# Redesigning a minibinder for PTS glucose transporter subunit IIA

The target is PTS glucose transporter subunit IIA, from Bacillota.

Target sequence: MFDFLKKKKEEKAPVDNGVLYPAAEGRLLNIEDVPDEVFSKKMMGDGYAVEPSANTFYSPCDGKVSLIPETLHAVGITADTGAEVLIHIGMDTVNLKGEGFTAKVKEGDVVKAGDPLVEADLDAIRDKVPSTITPVIITNIDEYDIVSLDLEGDRSTPCLQYKKK

Starting binder: MEELVEFLSSLPRSEAARILFEMVRNKAIEDYTDEEMEEIFKRVMPGKDSSTQLFLFRLALRRRRR

Structure prediction before any mutation:
């Protein structure tokens, strides 16, 4: 009885430990290398960044969409662990007012790691903003420890591991 | 308000930003409404170069509310 029920629950991510997958195809970077000091000095949280080479931005984790502004340049995910994850597509992309962006989800949607969130036409955008480098951060970082980063992997493996303090 | 704006405006922009985000994060701004804090941010961090940072500051203010 308990073993059967335990197997069903084990298909969910552990509450106290979590991972983030790369949110896009591209080059993974330390957050300190993002060309905006609010991100690079961790004023909004800690995580990693990706310099995207393709147009699709994916959920880095299992969770629920908590934020998608009308400008579509960012997505917030409440991970199943409780981590508040922000994917911020490029720099100054709020000023594009949604031009070049297409939503694939809406607020309240349940997502799994690897589900598409937003398409961004990088060729249309790249000349209009200072950077397409995309931070992916845990904004409630006071509640967690980042325990590892792997900037050399691809989208099939986690790039960040964290645990609840 | 005017003294805080004057002080923060005398600092390098990155230091002023760090202080503003830390004040919101640490809830050291209970005497100010979200609207007042946004006004302080805009006066201290003027111009189009700060549009990403203004978006993030608004998000930080939203998180502070329960």
């Amino acid at each position: 009885m308990f073993d059967f029920l335990k197997k069903k629950k084990e298909e969910k991510a552990p509450v106290d430990n979590g991972v983030l997958y790369p949110a896009a195809e591209g080059r993974l970077l330390n957050i300190e290398d993002v060309p905006d000091e609010v991100f690079s000095k961790k004023m909004m949280g800690d995580g990693y960044a990706v310099e995207p080479s393709a147009n699709t931005f994916y959920s880095p984790c299992d969770g629920k969409v908590s934020l998608i502004p009308e400008t579509l340049h960012a997505v917030g995910i409440t991970a199943d662990t409780g981590a508040e994850v922000l994917i911020h597509i490029g720099m100054d992309t709020v000023n594009l007012k949604g031009e070049g962006f297409t939503a694939k989800v809406k607020e309240g949607d349940v997502v799994k790691a690897g589900d598409p969130l937003v398409e961004a036409d990088l060729d249309a955008i790249r000349d209009k903003v200072p950077s397409t480098i995309t931070p992916v951060i845990i904004t409630n970082i006071d509640e967690y420890d980042i325990v590892s980063l792997d900037l050399e992997g691809d989208r099939s493996t986690p790039c960040l591991q964290y645990k609840k303090k | 308000m005017e003294e805080l704006v004057e002080f923060l405006s005398s600092l390098p922009r990155s230091e002023a930003a760090r202080i503003l985000f830390e004040m919101v994060r640490n809830k050291a701004i209970e005497d100010y409404t979200d609207e007042e804090m946004e006004e302080i941010f805009k006066r201290v961090m003027p111009g189009k170069d700060s549009s990403t940072q203004l978006f993030l500051f608004r998000l930080a203010l939203r998180r502070r509310r329960r």

Every structure and verdict here comes from computation, and none has been checked by experiment.

## Trial 1: Arg25Phe and Thr52Ile

The binder gets phenylalanine in place of Arg25, which forms a salt bridge with the target's Asp142, and isoleucine in place of Thr52, which hydrogen-bonds to the target's Asp92.

This is likely a far poorer binder than the baseline, our starting design. No reliable pose emerges. Neither new side chain can form those polar bonds, so either could be responsible.

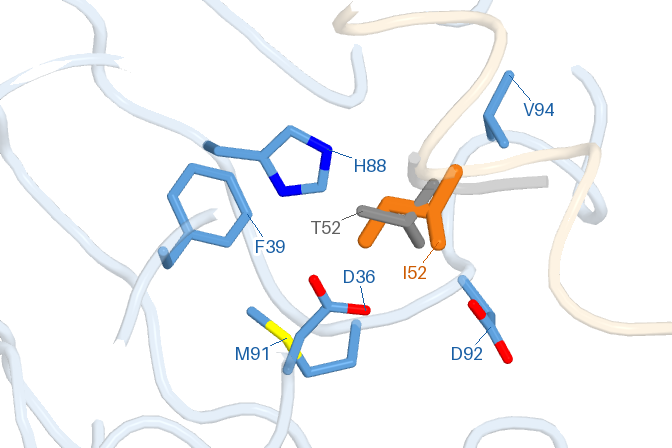
Thr52Ile near the target's Phe39, His88 and Asp92, with the old side chain gray, the new one orange and target residues blue. In every panel, a dashed line is a polar contact in that particular model; the text counts only contacts that most of the models share.

## Trial 2: Arg25Ile, Lys48Trp and Phe55His

Isoleucine replaces the binder's Arg25, tryptophan replaces Lys48, which grazes the target's Asn95, and histidine replaces Phe55, which rests against the target's Pro69, His73, Ala74 and His88.

The complex is likely looser than the baseline's. The binder shifts: Ile25 meets the target's Met44 and Thr139, Trp48 brushes Glu37, and His55 touches Val94 instead. A smaller, more polar ring may suit that site poorly, though the substitutions cannot be separated.

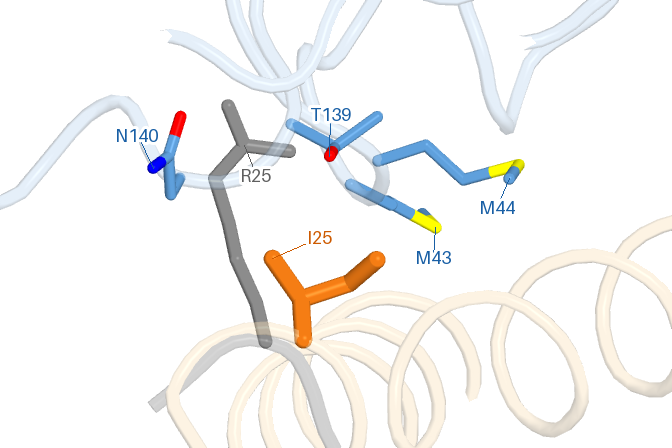
Arg25Ile near the target's Met44 and Thr139, with the old binder laid onto the new pose.

## Trial 3: Phe55Met and Leu56Ile

In the binder's fourth helix, methionine replaces Phe55 and isoleucine replaces Leu56, which nestles against the target's Val38, Phe39 and Met44.

All told, the variant is predicted to bind much more weakly than the baseline, and its placement is uncertain. Both residues remain hydrophobic, so shape may matter: methionine lacks a flat ring, and isoleucine branches closer to the backbone.

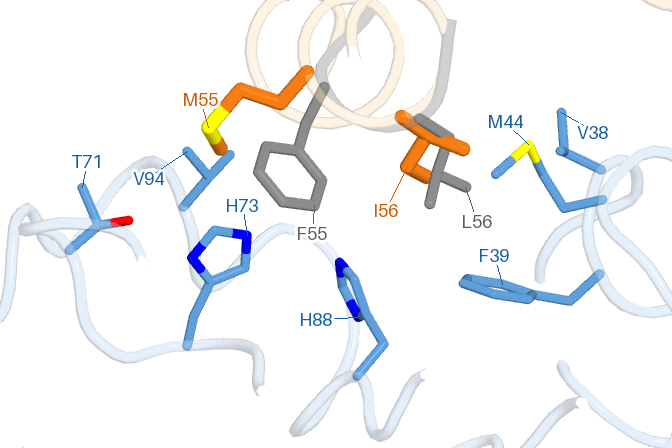
Phe55Met and Leu56Ile laid onto the earlier pose, near the target's Val38, Phe39, Met44 and His88.

## Trial 4: Phe21Met, Leu59Ile and Arg62Asn

Methionine replaces the binder's Phe21, which covers the target's Val38, Met43 and Met44. Isoleucine replaces Leu59, which touches the target's Met44, Leu67 and Leu86, and asparagine replaces Arg62, which skims Leu67.

Carrying these, the binder is probably far weaker than the baseline. It finds no dependable pose. Reshaping two hydrophobic contacts at once is a plausible cause.

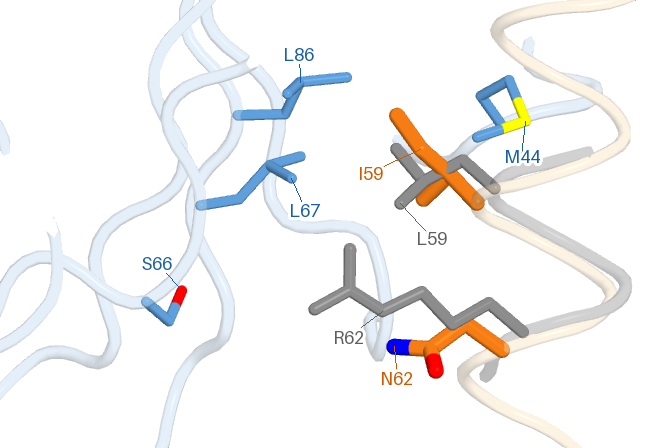
Leu59Ile and Arg62Asn near the target's Met44, Leu67 and Leu86.

## Trial 5: Phe21Tyr

Tyrosine in place of Phe21 adds just a hydroxyl to the binder's ring over the target's Val38, Met43 and Met44.

This likely makes a much looser binder than the baseline. Tyr21 touches the same residues, so contacts alone do not explain it. Perhaps the hydroxyl is crowded, or gives up water without finding a hydrogen-bond partner.

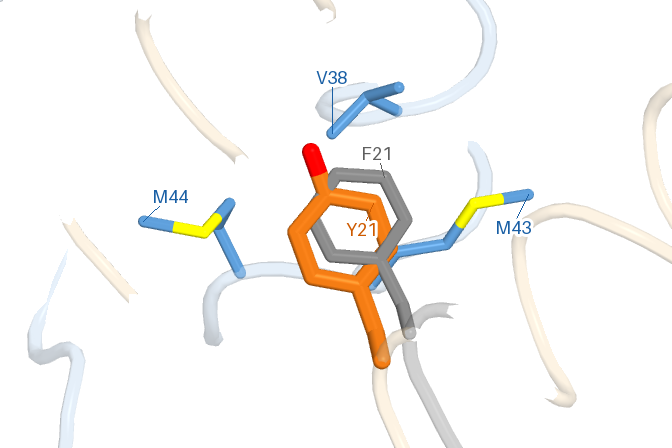
Phe21Tyr beside the target's Val38, Met43 and Met44.

## Trial 6: Arg62Phe

The binder takes phenylalanine in place of Arg62, which only just reaches the target's Leu67.

Against the target, the variant is predicted to perform on par with the baseline, and it is not kept. Phe62 finds no lasting partner, suggesting a position outside the interface proper.

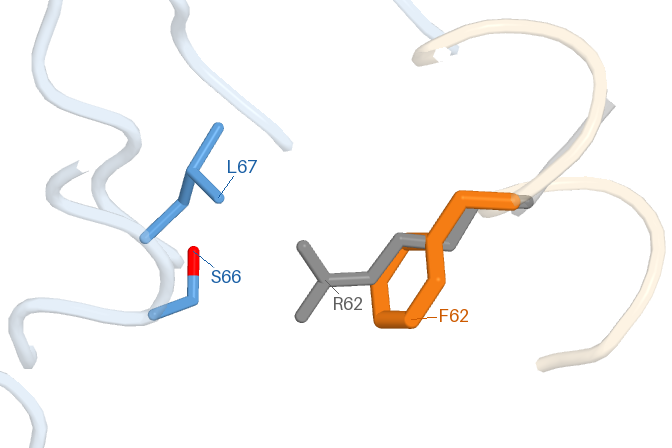
Arg62Phe near the target's Ser66 and Leu67.

## Trial 7: Phe55Trp

Tryptophan goes in place of the binder's Phe55, the ring against the target's Pro69, His73, Ala74 and His88.

The result is likely a better binder, and it becomes the baseline. Trp55 keeps those contacts and reaches the target's Leu67, Leu86 and Val94, while the binder's Gln53 gains a hydrogen bond to Asp36. The larger ring probably fills nonpolar space that phenylalanine leaves open.

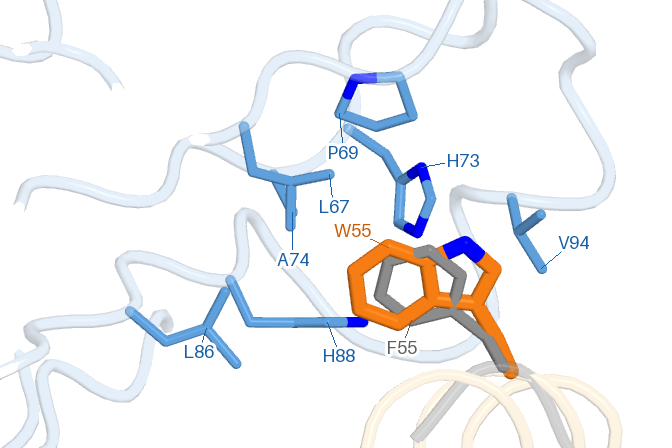
Phe55Trp among the target's Leu67, Pro69, His73, Ala74, Leu86, His88 and Val94.

## Trial 8: Ala17Met and Arg64Ala

Methionine replaces Ala17, which touches the target's Met43 from the binder's second helix. Alanine replaces Arg64, which makes no consistent contact.

The complex is likely tighter than the baseline's, and both substitutions carry forward. Met17 reaches the target's Val38 as well as Met43, while Ala64 stays clear. Extra hydrophobic coverage is the likelier explanation, though neither change is tested alone.

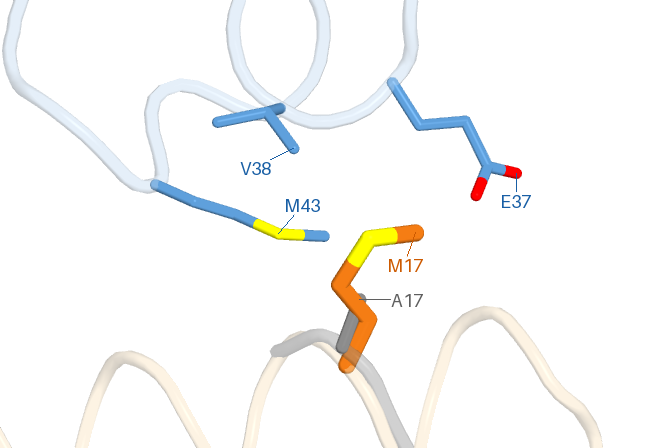
Ala17Met beside the target's Glu37, Val38 and Met43.

## Trial 9: Ser14Asn, Ser50Glu and Ser51Trp

Three binder serines change. Asparagine replaces Ser14, which brushes the target's Glu37, Lys41 and Met43. Glutamate replaces Ser50, which has no regular partner, and tryptophan replaces Ser51, lightly touching the target's Asp92, Val94 and Asn95.

Overall, the variant is expected to bind more weakly than the baseline. Asn14 still only skims the surface, Glu50 finds no partner, and Trp51 leans on the target's Asn95. Bulk and negative charge may be unwelcome along this polar, acidic edge.

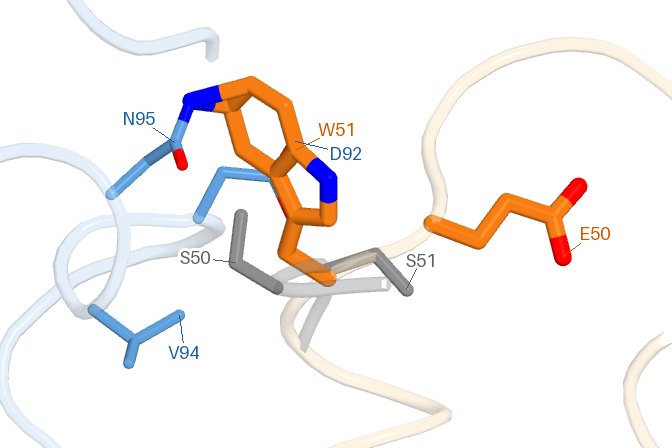
Ser50Glu and Ser51Trp near the target's Asp92, Val94 and Asn95.

## Trial 10: Asn26Lys

The binder gets lysine in place of Asn26, which has no stable contact with the target.

With it, the binder is probably no different from the baseline, so asparagine stays. Lys26 also finds no partner, presumably leaving its charge in solvent.

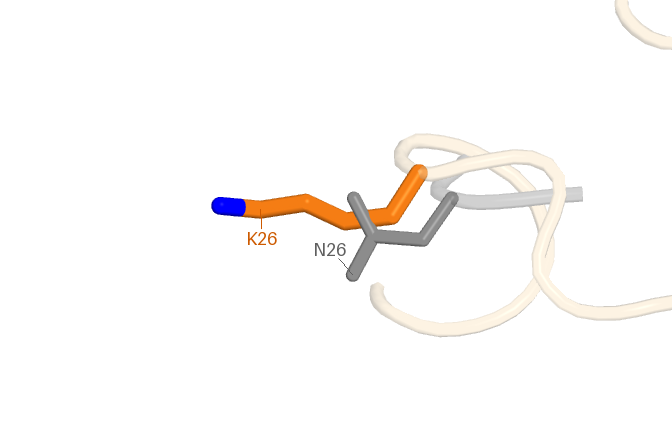
Asn26Lys, with no target residue close enough to draw.

## Trial 11: Met17Phe, Arg18Val and Arg25Phe

Phenylalanine replaces the binder's Met17, which touches the target's Val38 and Met43, and valine replaces Arg18, which also touches Met43. Another phenylalanine replaces Arg25, now hydrogen-bonded to that methionine's backbone.

Together they likely make the binder far looser than the baseline. Phe17 and Val18 touch the target's Met43, but position 17 loses Val38, and Phe25 trades the hydrogen bond for contact with Met44. Those losses may outweigh a new salt bridge from the binder's Arg13 to Glu37.

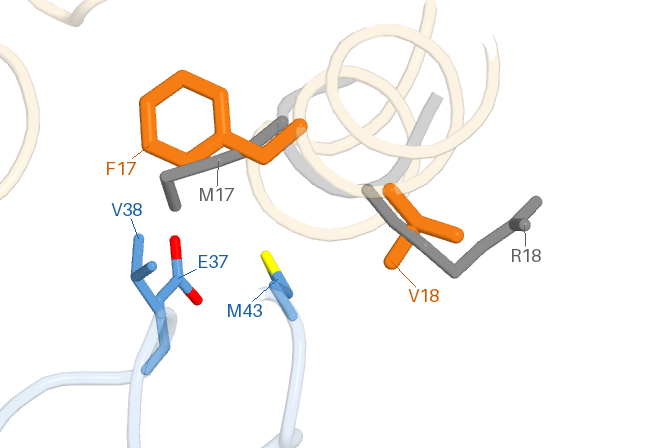
Met17Phe and Arg18Val near the target's Glu37, Val38 and Met43.

## Trial 12: Leu56Arg

Arginine goes in place of the binder's Leu56, which sits against the target's Val38, Phe39 and Met44.

The variant is predicted to perform far worse than the baseline, with no trustworthy pose. This oily patch probably cannot accommodate a long, charged side chain.

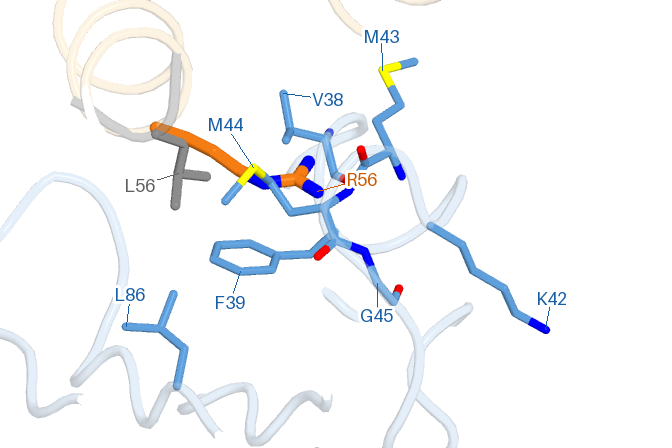
Leu56Arg laid onto the earlier pose, near the target's Val38, Phe39 and Met44.

## Trial 13: Ser14Val, Ala28Met and Asp49Tyr

Valine replaces the binder's Ser14, which grazes the target's Glu37, Lys41 and Met43. Methionine replaces Ala28 and tyrosine replaces Asp49, both loop residues without lasting target contacts.

This is likely a better binder, and all three enter the baseline. Val14 settles against the target's Glu37, which also gains a salt bridge from the binder's Arg13 and a hydrogen bond from Gln53, although Trp55 loses touch with Leu67. Met28 and Tyr49 find no partners. A firmer hold on Glu37 may explain the gain, as might removing negative charge near an acidic surface.

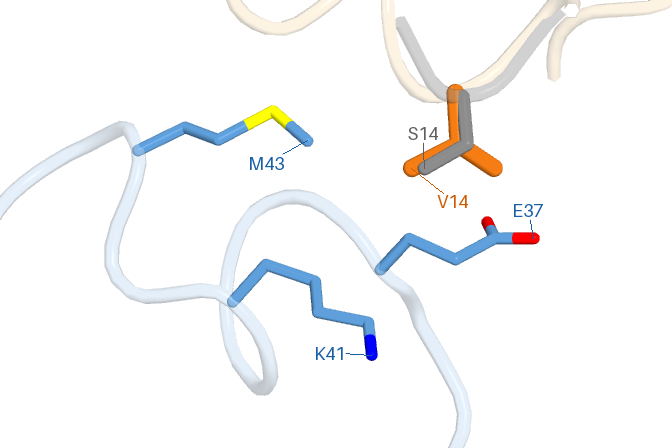
Ser14Val beside the target's Glu37, Lys41 and Met43.

## Trial 14: Arg63Gln

The binder takes glutamine in place of Arg63, which hydrogen-bonds to the target's Thr139.

The complex is likely no tighter or looser than the baseline's, and arginine stays. Gln63 keeps the hydrogen bond, suggesting that positive charge is dispensable here.

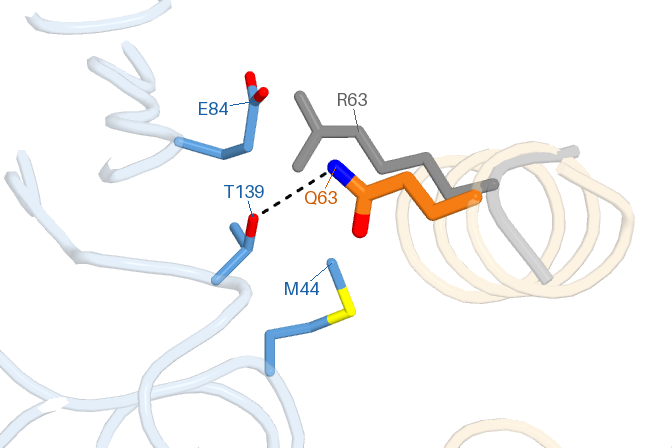
Arg63Gln near the target's Met44, Glu84 and Thr139.

## Trial 15: Gln53Lys and Leu56Glu

Lysine replaces the binder's Gln53, which hydrogen-bonds to the target's Asp36 and Glu37 and touches Val38. Glutamate replaces Leu56, against the target's Val38, Phe39 and Met44.

Taken together, the variant is predicted to bind far more weakly than the baseline. Lys53 forms salt bridges with the target's Asp36 and Asp92, and Glu56 keeps leucine's neighbors while hydrogen-bonding to His88. However, the binder's Ser50 and Ser51 lose hydrogen bonds to Asp36, Asp92 and Asn95. As with arginine, burying charge at position 56 may be costly.

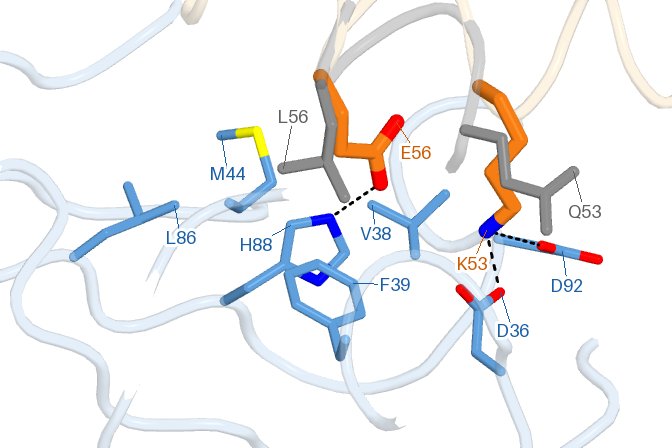
Gln53Lys and Leu56Glu near the target's Asp36, Phe39, Met44, His88 and Asp92.

## Trial 16: Met17Gln and Thr52Ala

Glutamine replaces the binder's Met17, over the target's Val38 and Met43. Alanine replaces Thr52, which touches the target's Phe39 and His88 and hydrogen-bonds to Asp92.

Carrying both, the binder is probably much weaker than the baseline. Gln17 loses the target's Val38, and Ala52 merely touches Asp92. The binder's Ser50 and Ser51 also lose hydrogen bonds, suggesting that threonine supports a wider polar network, though either substitution could contribute.

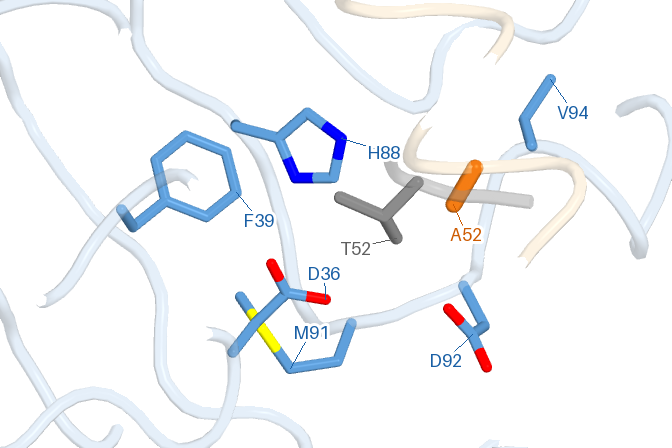
Thr52Ala near the target's Phe39, His88 and Asp92.

## What this target wants

The best design comes from trial 13. It carries Val14, Met17, Met28, Tyr49, Trp55 and Ala64, has a confidently modelled interface, and is predicted to bind far better than the starting design.

Final binder: MEELVEFLSSLPRVEAMRILFEMVRNKMIEDYTDEEMEEIFKRVMPGKYSSTQLWLFRLALRRARR

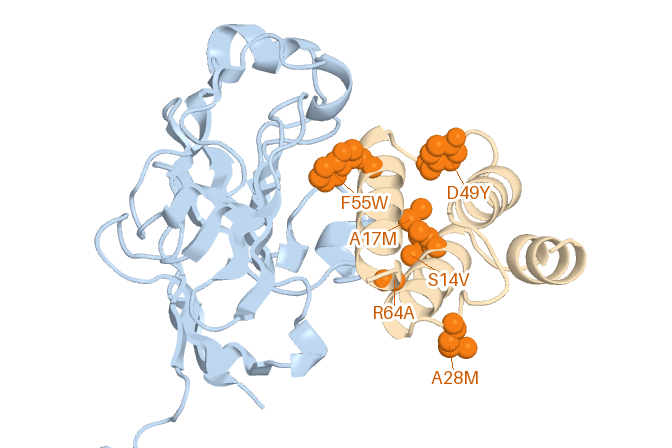
The final complex, with the target pale blue, the binder pale orange and side chains that differ from the start as orange spheres.

The predictions favor a closely fitted hydrophobic center. The binder's Met17, Phe21 and Leu56 cover the target's patch of Val38, Phe39, Met43 and Met44, while Leu59 extends toward Leu67 and Leu86. Position 55 prefers a large aromatic, with tryptophan spanning the target's Pro69, His73, His88 and Val94.

Around that center, they favor polar partners: the binder's Ser50, Ser51, Thr52 and Gln53 for the target's Asp36, Glu37, Asp92 and Asn95, Arg13 with Val14 for Glu37, and Arg25 for the backbone of Met43. Much of this evidence comes from combined substitutions. Binder positions 26, 62 and 63 tolerate the changes tried.

The predictions most clearly disfavor a hydroxyl on the binder's Phe21 and charge at position 56. Variants that lose the hydrogen-bonding side chains at 25 or 52, or swap isoleucine for leucine at 56 or 59, also fare poorly, though always alongside other changes.